# Remodelling an Antibody Fv Surface against an AsnC/Lrp Ligand-Binding Domain

## The target and its site

The target is a bacterial AsnC/Lrp ligand-binding domain, from a family of transcription regulators that commonly respond to amino acids. The binder is an antibody Fv. All structures here are modelled, and every effect on binding is a computed estimate, not a measurement.

Target sequence: MVAAYVLIETVPGKNVKNVRGDILRIKGVKSAEYVTGPYDVVARIEAKDMTDITQIVAIKIQSIKGIAKTITLVVLT

Starting VH and VL sequences: VH: EVQLQQSGPELVKPGASVKISCKASGYISTNFFMNWVKQSHGKSLEWIGDIFWEQGVTSYNQKFKARATLTVDKSSSTAYMELRSLTSEDSAVYYCVKDNDGSYVYRSLEVWGTGTTVTVSS VL: DIVMTQSPASLAVSLGQRATISCRASKSVTILGINFLHWYQQKPGQPPKLLIYLASKLESGVPVRFSGSGSGTDFTLNIHPVEEEDVATYYCQHDIQLPYTFGSGTKLEIK

Predicted structure:
């Protein structure tokens, strides 16, 4: 099992709704919370390997309307 | 193996509601969605919505969102779909369908229930 | 919604011959080389059954005479050689975005 934290910046504007909820419907997402600071949501994901982590971020998370950019922080231990 | 046993046929009047049960057995992982699919005679399949087995998070096809409610009772391993305000257009076979639990990105409809025939009499 | 168009609506094929079923999506169902397209078989009086996932991968227990190909918007299901037990309706379906949608089906008969 491999884990990562994903820092998510949302698009400013009124059309961005429930990004946290949309993230929580993704298999492998263990938590997602709105946060203060330079990013808007922090999600924890767990998967079998790094290929799955990359696919969750690039395909599932990045496909959500209202996400501007992400940074993936892989857990080293 | 995973088996999905659905409740029996329903004969209902227009304007009524129906609640269909889907008892799941033999699953090992809870990392799956239970999906609901409508099949009308002579017509293609329509996806109604889904519910994440572990978390209870739902999604609905907008066509059904105002009238459908999906729930799960984990203690009895049973999923439910309630469909309200029935019309003759709702006469169909309804399936519960478990999607695959080994993937994070795709959701093939892996195991289909026995089907429940709903007939809305005029 | 993504519209899934299947052709033909029905076909009759002699035993041992090839059946070819087409599915076209109104929008690409491919992301990063992954085809979010699945095929189902429904025999008369039975629930549908998953045959092929991700356009080309056979579900466990499915005979190798079934094969799938395609990417983007155009996909094909091939059955070769066709056997009597293959009398069924075949559906394509995508899961790239909500709502998931199905093709209208292709009915295969033996001539």
């Amino acid at each position: 099992m491999v884990a990562a934290y994903v820092l998510i910046e949302t698009v400013p504007g009124k059309n961005v709704k429930n990004v946290r909820g949309d993230i929580l419907r993704i298999k492998g997402v263990k938590s997602a919370e709105y946060v203060t600071g330079p990013y808007d949501v922090v999600a924890r994901i767990e998967a079998k390997d790094m290929t799955d982590i990359t696919q969750i971020v690039a395909i599932k998370i990045q496909s959500i309307k209202g996400i501007a950019k992400t940074i993936t922080l892989v857990v080293l231990t | 193996e995973v088996q999905l046993q659905q409740s029996g046929p329903e004969l209902v009047k227009p304007g009524a509601s129906v609640k269909i049960s889907c008892k799941a057995s033999g699953y090992i992982s809870t990392n799956f969605f239970m999906n609901w699919v409508k099949q009308s005679h002579g017509k293609s399949l329509e996806w109604i919505g889904d519910i994440f087995w572990e978390q209870g998070v739902t999604s609905y096809n907008q066509k059904f969102k105002a009238r459908a409610t999906l729930t799960v009772d984990k203690s009895s391993s049973t999923a439910y779909m309630e469909l309200r305000s029935l019309t003759s257009e709702d006469s169909a076979v309804y399936y519960c369908v478990k999607d695959n639990d080994g993937s994070y990105v795709y959701r093939s409809l892996e195991v289909w229930g026995t089907g429940t025939t709903v007939t809305v009499s005029s | 919604d993504i519209v899934m168009t299947q052709s033909p609506a029905s076909l009759a094929v002699s035993l041992g011959q090839r059946a070819t079923i087409s599915c076209r999506a109104s929008k690409s169902v491919t992301i990063l080389g992954i085809n979010f397209l699945h095929w189902y078989q429904q025999k008369p009086g039975q629930p549908p059954k998953l045959l092929i996932y991700l356009a080309s991968k056979l579900e466990s227990g499915v005979p190798v005479r079934f094969s799938g190909s395609g990417s983007g918007t155009d996909f094909t299901l091939n059955i070769h050689p066709v056997e009597e037990e293959d009398v069924a309706t075949y559906y394509c379906q995508h899961d790239i975005q909500l709502p998931y949608t199905f093709g209208s089906g292709t009915k295969l008969e033996i001539k």

Residues are numbered sequentially along each chain. Binder residues carry the label VH or VL; all others belong to the target.

The site is rich in positive charge, with Arg25, Lys27 and Lys30 on one side and Lys48 and Lys60 on the other. Between them lies a more mixed surface of Gly28, Ala47, Asp52 and Ile56, with Ile59 at the edge. In the starting model, VH Tyr104 covers much of this middle ground, VH Asp99 pairs with Lys27, VH Phe33 lies over Arg25 and Lys27, and three VL residues rest against Ile59.

## The CDR-H3 loop and its neighbours

The first variant carries VH Asp99Ser + Gly102Pro. Asp99 forms a salt bridge with Lys27, while Gly102 only grazes Lys48. Due to Asp99Ser + Gly102Pro, the interaction is predicted to be severely undermined, and the parent stays as it is. The model gives no reliable placement for the new residues. A likely contributor is that serine has no charge to offer Lys27, though the proline may matter too.

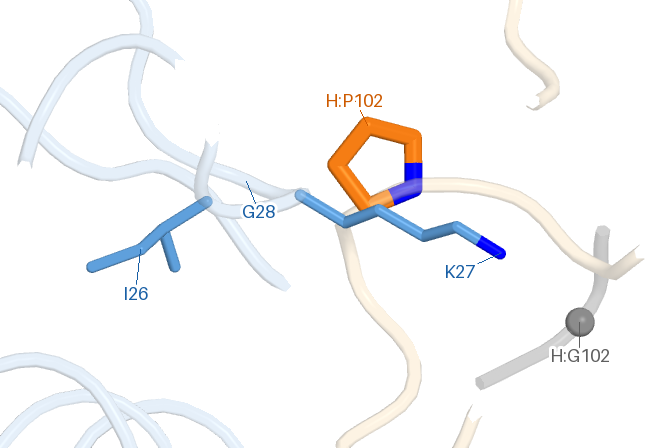
VH Gly102Pro laid onto the parent's pose, with the old side chain gray, the new one orange and target residues Ile26, Lys27 and Gly28 blue. Dashes in these pictures mark polar contacts in a single prediction; a bond that most other predictions lack is treated as absent in the text.

The next variant combines VH Val105Ser with VL Leu32Asn. Val105 packs against the target's Gln55 and Lys60, and its backbone hydrogen-bonds to Lys60; VL Leu32 lies lightly against Ala58 and Ile59. The predicted outcome for Val105Ser + Leu32Asn, with the parent as the point of comparison, is a heavy loss, so neither replacement is kept. No trustworthy pose emerges. Both replacements exchange a greasy side chain for a polar one, which plausibly weakens the packing.

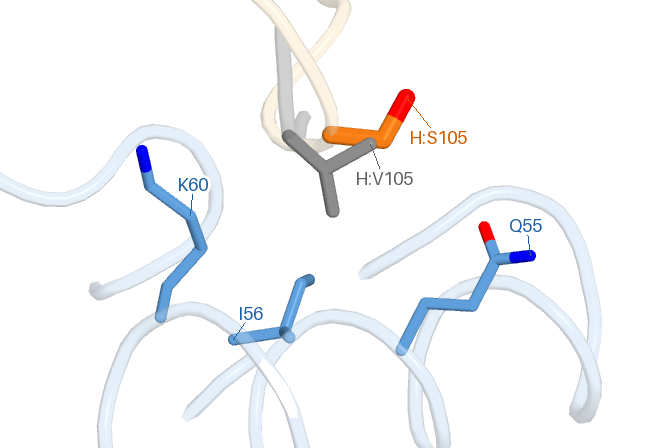
VH Val105Ser laid onto the parent's pose, near target residues Gln55, Ile56 and Lys60.

VH Phe33His + Ser103Tyr follows. Phe33 packs on Arg25 and Lys27, and Ser103 makes slight contact with Lys27. It would seem that Phe33His + Ser103Tyr leaves predicted affinity for the target far lower, and the parent is retained. The new contacts cannot be read with confidence. One possibility is that tyrosine is too bulky for the space that serine occupies.

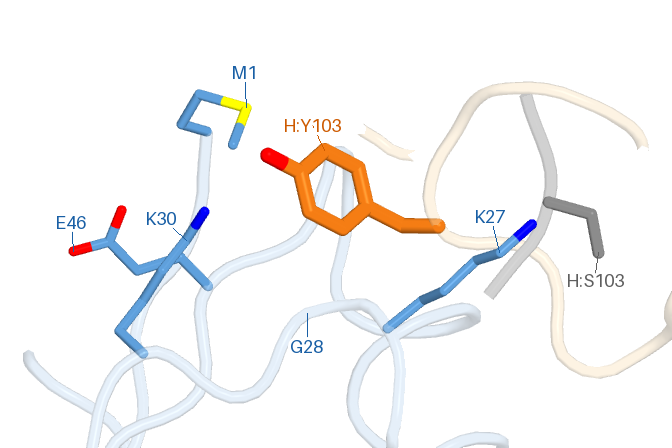
VH Ser103Tyr laid onto the parent's pose, with target residues including Lys27, Gly28, Lys30 and Glu46.

VH Tyr104Phe stands alone, removing a single hydroxyl group. Tyr104 packs across Lys27, Gly28, Ala47, Lys48, Asp52 and Ile56. Due to Tyr104Phe, the interaction is expected to be severely undermined, and tyrosine stays. The variant's pose is uncertain, but since phenylalanine keeps the ring, the missing hydroxyl is the natural suspect.

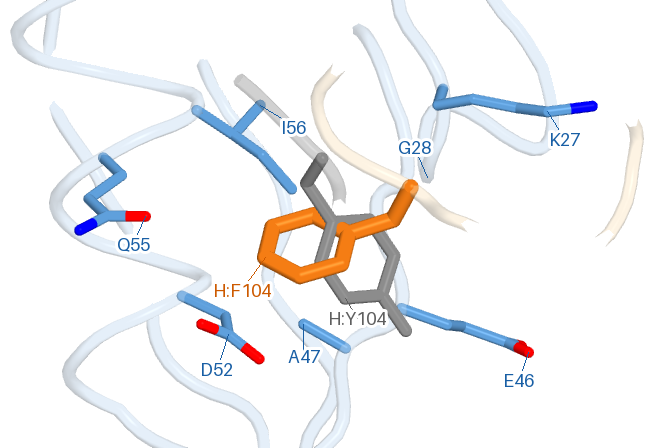
VH Tyr104Phe, with target residues including Lys27, Gly28, Ala47, Asp52 and Ile56.

VH Ser103Asn is another single replacement, at the residue that lightly touches Lys27. The predicted outcome for Ser103Asn, with the parent as the point of comparison, is a clear loss, and serine remains. Asn103 still only brushes Lys27, while VH Glu54 gains a salt bridge with Lys30. These contacts do not explain the decline.

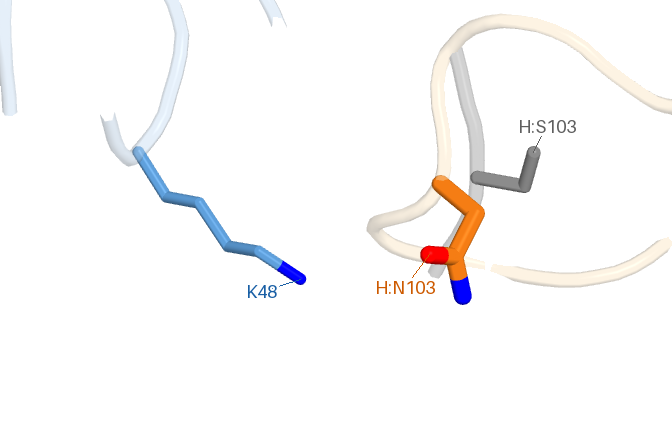
VH Ser103Asn beside target residue Lys48.

Four replacements come together in VH Asn31Ser + Ser103Arg + Tyr104Glu and VL Ile31Phe. In the parent, VH Asn31 packs on Lys27, VL Ile31 packs on Ile59, and Ser103 and Tyr104 make the contacts already described. It would seem that this combination leaves modelled affinity for the target far lower, and none of it is carried forward. The pose is unreliable. Glu104 puts a charge where an aromatic ring had covered Ala47 and Ile56, a plausible but unisolated cause.

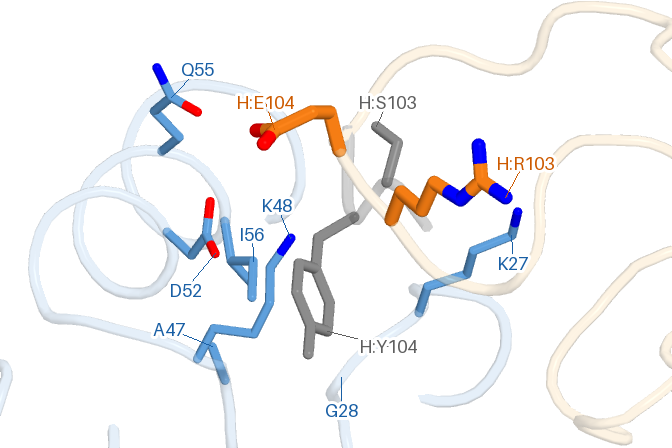
VH Tyr104Glu and Ser103Arg laid onto the parent's pose, with target residues including Lys27, Ala47, Lys48, Asp52 and Ile56.

## From CDR-H1 to the far side of CDR-H3

VH Phe33Val shortens the side chain that lies over Arg25 and Lys27. Due to Phe33Val, the interaction is predicted to be clearly reinforced, and this variant becomes the parent. Val33 keeps its packing on Lys27. VH Asn31 gains a hydrogen bond to Lys30, and VH Phe52 now packs on Arg25 and Ile26; VH Ser59 loses its hydrogen bond to Arg25, and Tyr104 its packing on Asp52. The smaller side chain may give its neighbours room to settle.

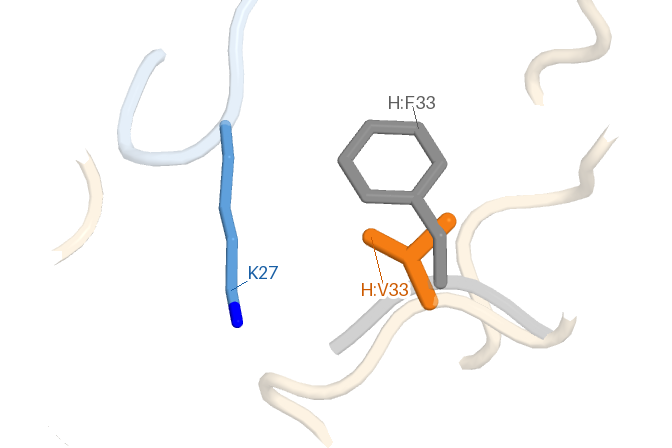
VH Phe33Val, with the old binder laid onto the new pose, beside target residue Lys27.

VH Val105Ile + Tyr106His starts from that design. Val105 packs on the target's Gln55, Ile59 and Lys60, with a backbone hydrogen bond to Lys60; Tyr106 has no steady contact. The predicted outcome for Val105Ile + Tyr106His, with the parent as the point of comparison, is a clear gain, and both replacements are kept. Ile105 preserves all of its predecessor's contacts, and His106 grazes Lys27. The side chain of Tyr104 gains a hydrogen bond to the backbone of Lys48, although Asn31 loses its bond to Lys30. Isoleucine's extra greasy surface may help, but the pair is not separated.

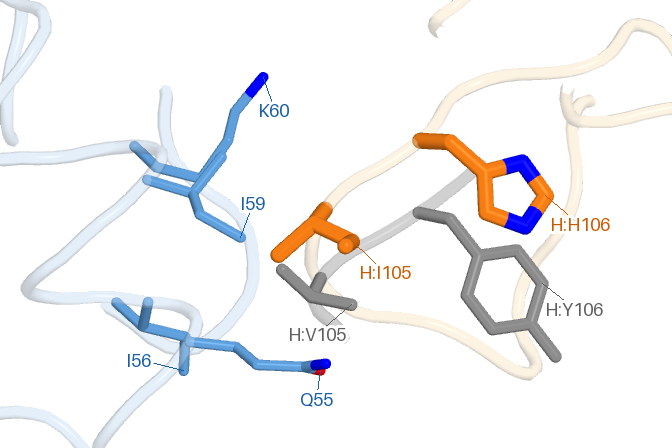
VH Val105Ile and Tyr106His, with target residues Gln55, Ile56, Ile59 and Lys60.

VH Tyr104Arg replaces the central tyrosine, which now packs on Lys27, Gly28, Ala47, Asp52 and Ile56 as well as bonding to Lys48. It would seem that Tyr104Arg leaves predicted affinity for the target far lower, and the parent stands. Arg104 packs only on Gly28 and Ile56. A positive charge is probably a poor fit so near Lys27 and Lys48.

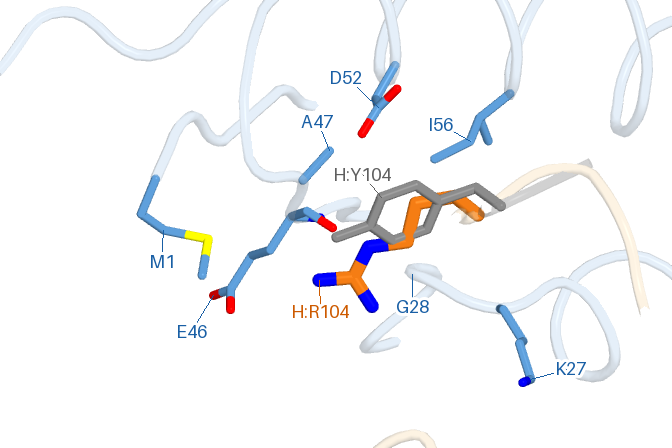
VH Tyr104Arg, with target residues including Lys27, Gly28, Ala47, Asp52 and Ile56.

## CDR-H2 and its links to CDR-H3

VH Phe52Lys + Gln55His changes two CDR-H2 positions. Phe52 packs on Arg25, Ile26 and Lys27; VH Gln55 lightly touches Val29 and Lys30. Due to Phe52Lys + Gln55His, the interaction is predicted to be plainly undermined, and both original residues stay. Lys52 nevertheless hydrogen-bonds to the backbone of Leu24 and Ile26 and packs on Arg25, while His55 keeps only a faint contact with Lys30. The contacts do not settle which replacement is responsible.

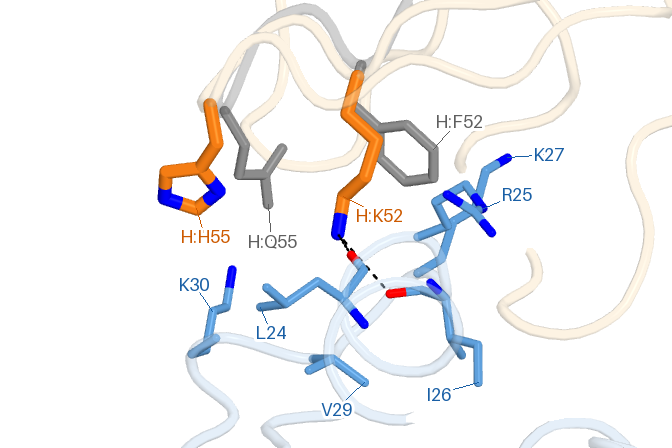
VH Phe52Lys and Gln55His, with target residues Leu24, Arg25, Ile26, Lys27, Val29 and Lys30.

The next variant joins VH Tyr104Phe + Ile105Ser + His106Ser with VL Lys57Asn. Tyr104 and Ile105 hold their broad contacts with the target, His106 grazes Lys27, and VL Lys57 has no steady contact. The predicted outcome for this combination, with the parent as the point of comparison, is a heavy loss, and nothing is adopted. The pose is not dependable. Losing the tyrosine hydroxyl and the isoleucine's greasy bulk together is a reasonable explanation.

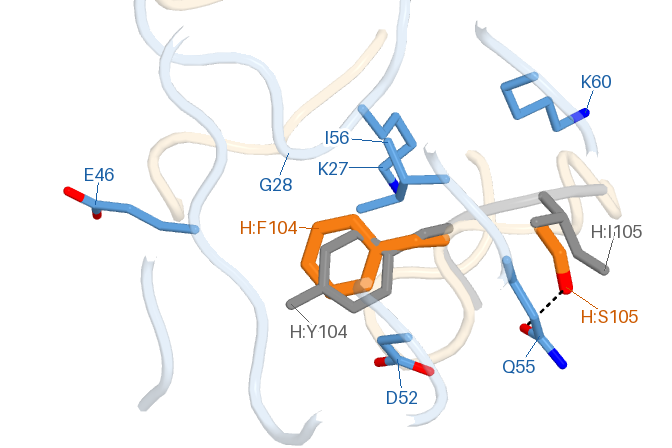
VH Tyr104Phe and Ile105Ser, with target residues including Lys27, Asp52, Gln55, Ile56 and Lys60.

VH Phe52His + Tyr104Phe + Ile105Thr comes with VL Leu98Asp. The three VH residues make the contacts given above, and VL Leu98 has no steady partner. It would seem that this combination leaves modelled affinity for the target far lower, so the parent persists. Again the placement is unclear. Phe104 lacks the hydroxyl here too, but the other three replacements may contribute.

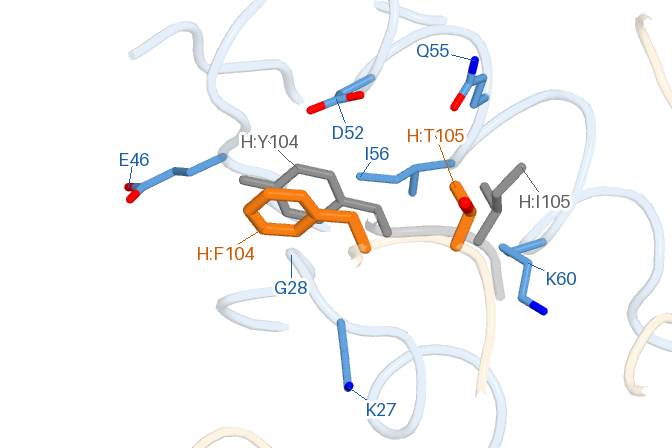
VH Tyr104Phe and Ile105Thr, with target residues including Lys27, Asp52, Gln55, Ile56 and Lys60.

VH Asn31Tyr + Tyr104His acts on CDR-H1 and CDR-H3. Asn31 brushes Lys27 and Gly28, and Tyr104 holds the centre. Due to Asn31Tyr + Tyr104His, the interaction is expected to be severely undermined, and neither replacement is kept. Tyr31 packs on Gly28. His104 hydrogen-bonds to the backbone of Lys27 but loses Gly28, Asp52 and the bond to Lys48. The smaller ring probably covers less of the centre.

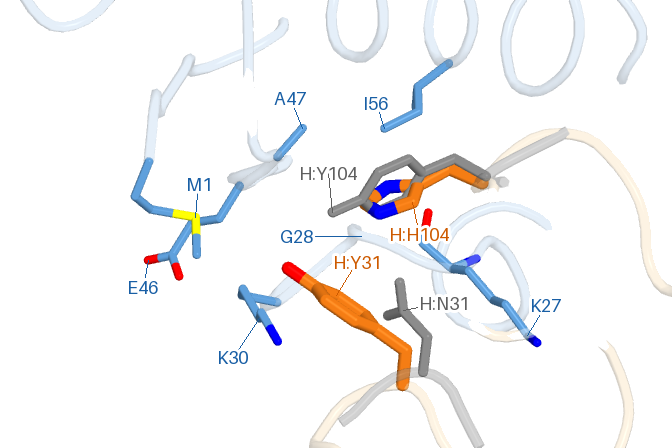
VH Tyr104His and Asn31Tyr, with target residues including Lys27, Gly28, Lys30, Ala47 and Ile56.

VH Val33Leu + Phe52Lys + Ser103Gly + Arg107Ser spans three loops. Val33 packs on Lys27, Phe52 on Arg25, Ile26 and Lys27, and Ser103 barely reaches Lys27; Arg107 also packs on Lys27, despite their like charges. The predicted outcome for this combination, with the parent as the point of comparison, is a clear gain, and all four replacements pass into the new parent. Lys52 hydrogen-bonds to the backbone of Leu24, Ile26 and Val29, Gly103 bonds to Lys27 through its own backbone, and VH Asp50 gains a salt bridge with Arg25. Ile105 gives up its packing on Ile59 and its bond to Lys60. Relief of the repulsion between Arg107 and Lys27 may contribute, but no single replacement can take the credit.

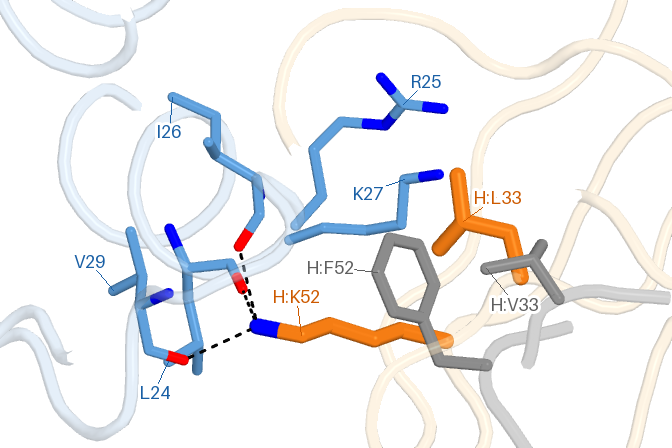
VH Phe52Lys and Val33Leu, with target residues Leu24, Arg25, Ile26, Lys27 and Val29.

## CDR-H1 and the central tyrosine

VH Ile28Thr + Asn31Asp changes two CDR-H1 positions. Ile28 has no steady contact; Asn31 packs on Lys27 and hydrogen-bonds to the backbone of Gly28. It would seem that Ile28Thr + Asn31Asp leaves predicted affinity for the target clearly higher, and the pair enters the parent. Asp31 keeps both contacts and adds a salt bridge with Lys30. That new charge pairing is the likelier source of the gain, as Thr28 also touches nothing steadily.

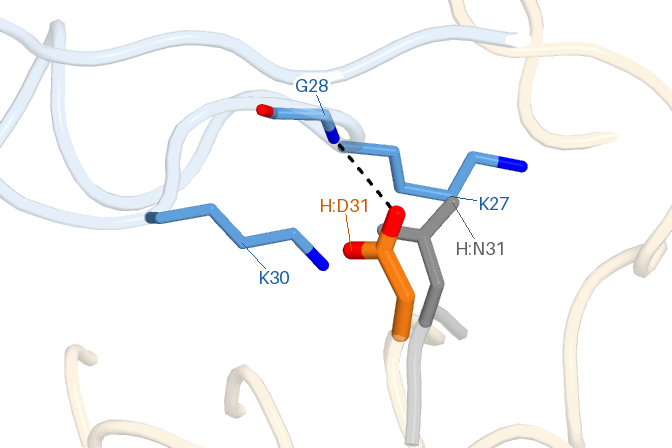
VH Asn31Asp, with target residues Lys27, Gly28 and Lys30.

VH Gln55Val + Ile105Asp is combined with VL Ile34Trp + Leu98Tyr. VH Gln55 packs on Leu24 and hydrogen-bonds to the backbone of Lys30; Ile105 packs on the target's Gln55 and Lys60; VL Ile34 lightly touches Gln55 and Ile59, and VL Leu98 packs on Arg25. Due to these four replacements, the interaction is predicted to be severely undermined, and the parent is unchanged. No reliable pose is available. Valine cannot replace the hydrogen bond made by the glutamine side chain, one possible cause among several.

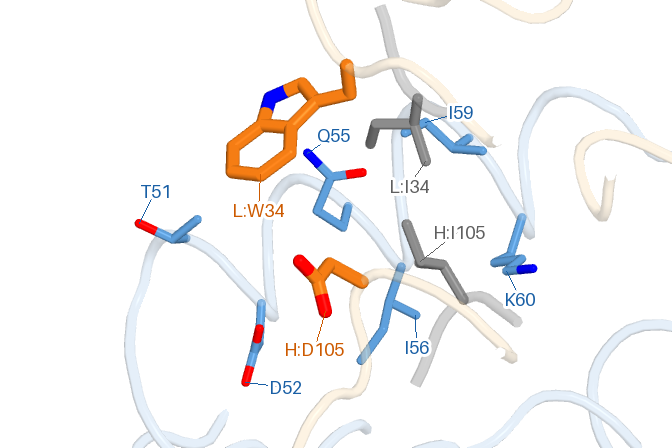
VH Ile105Asp and VL Ile34Trp, with target residues including Asp52, Gln55, Ile56, Ile59 and Lys60.

VH Leu33Tyr + Tyr104Leu places a tyrosine in CDR-H1 and removes the one in CDR-H3. Leu33 only skims Arg25, whereas Tyr104 packs widely and bonds to the backbone of Lys48. The predicted outcome for Leu33Tyr + Tyr104Leu, with the parent as the point of comparison, is a heavy loss, and the parent remains. Tyr33 gains packing on Arg25 and Lys27 and a hydrogen bond to the backbone of Arg25. Leu104 loses Gly28 and Lys48, probably because it has neither ring nor hydroxyl.

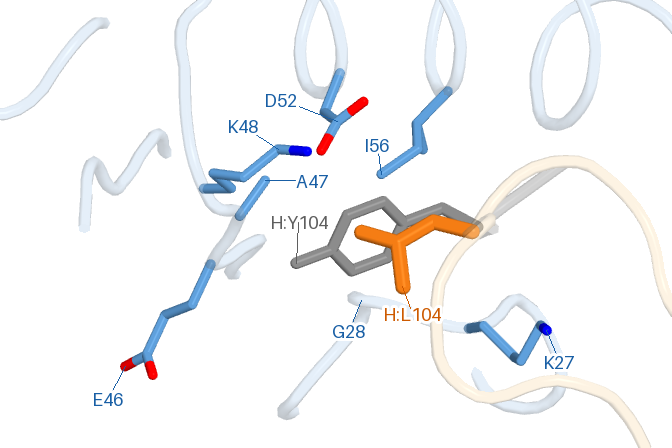
VH Tyr104Leu, with target residues including Lys27, Gly28, Ala47, Lys48, Asp52 and Ile56.

## The final design

The best design overall is the parent formed by Ile28Thr + Asn31Asp. Relative to the start, its VH carries Ile28Thr, Asn31Asp, Phe33Leu, Phe52Lys, Ser103Gly, Val105Ile, Tyr106His and Arg107Ser; its VL is unchanged. It is predicted to bind far better than the starting design.

Final VH and VL sequences: VH: EVQLQQSGPELVKPGASVKISCKASGYTSTDFLMNWVKQSHGKSLEWIGDIKWEQGVTSYNQKFKARATLTVDKSSSTAYMELRSLTSEDSAVYYCVKDNDGGYIHSSLEVWGTGTTVTVSS VL: DIVMTQSPASLAVSLGQRATISCRASKSVTILGINFLHWYQQKPGQPPKLLIYLASKLESGVPVRFSGSGSGTDFTLNIHPVEEEDVATYYCQHDIQLPYTFGSGTKLEIK

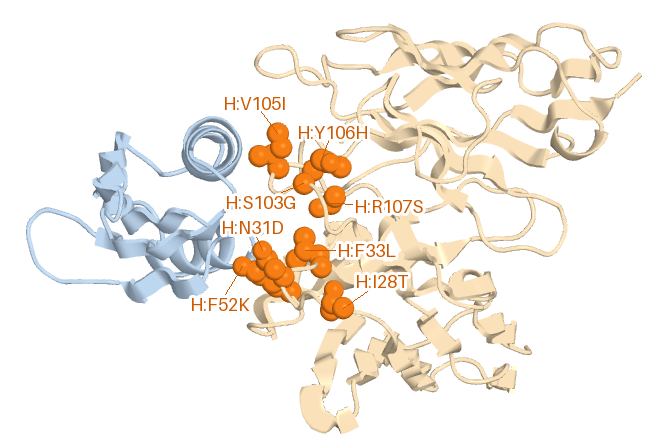
The whole final complex, with the target pale blue, the binder pale orange and the side chains that differ from the start shown as orange spheres.

## What this target wants from a binder

The predictions favor a tyrosine at VH 104 above all. Phenylalanine and arginine each fail there alone, and histidine, leucine and glutamate fail in combinations. The position seems to need both a ring and a hydroxyl.

Around it, the basic rim favors acidic partners: VH Asp99 for Lys27, Asp50 for Arg25 and, with slightly less certainty, Asp31 for Lys30. Positive charge is not excluded everywhere, since Lys52 can reach backbone groups near Arg25. Yet Phe52Lys appears in one losing and one winning combination, so its own value is open.

VH 105 appears to want a greasy side chain, ideally isoleucine; serine, threonine and aspartate all appear in losing variants, though never alone. VH 33 suits a modest aliphatic residue, with valine supported on its own and leucine only in company. VH 103 seems best kept small: asparagine alone is unfavorable, and glycine belongs to a winning combination. VH Gln55 is worth preserving, though its replacements were never isolated.

In VL, Ile31, Leu32 and Phe36 rest on Ile59 and Leu98 on Arg25. Every VL replacement occurs within a losing combination, so the predictions favor leaving these residues alone without showing what each contributes.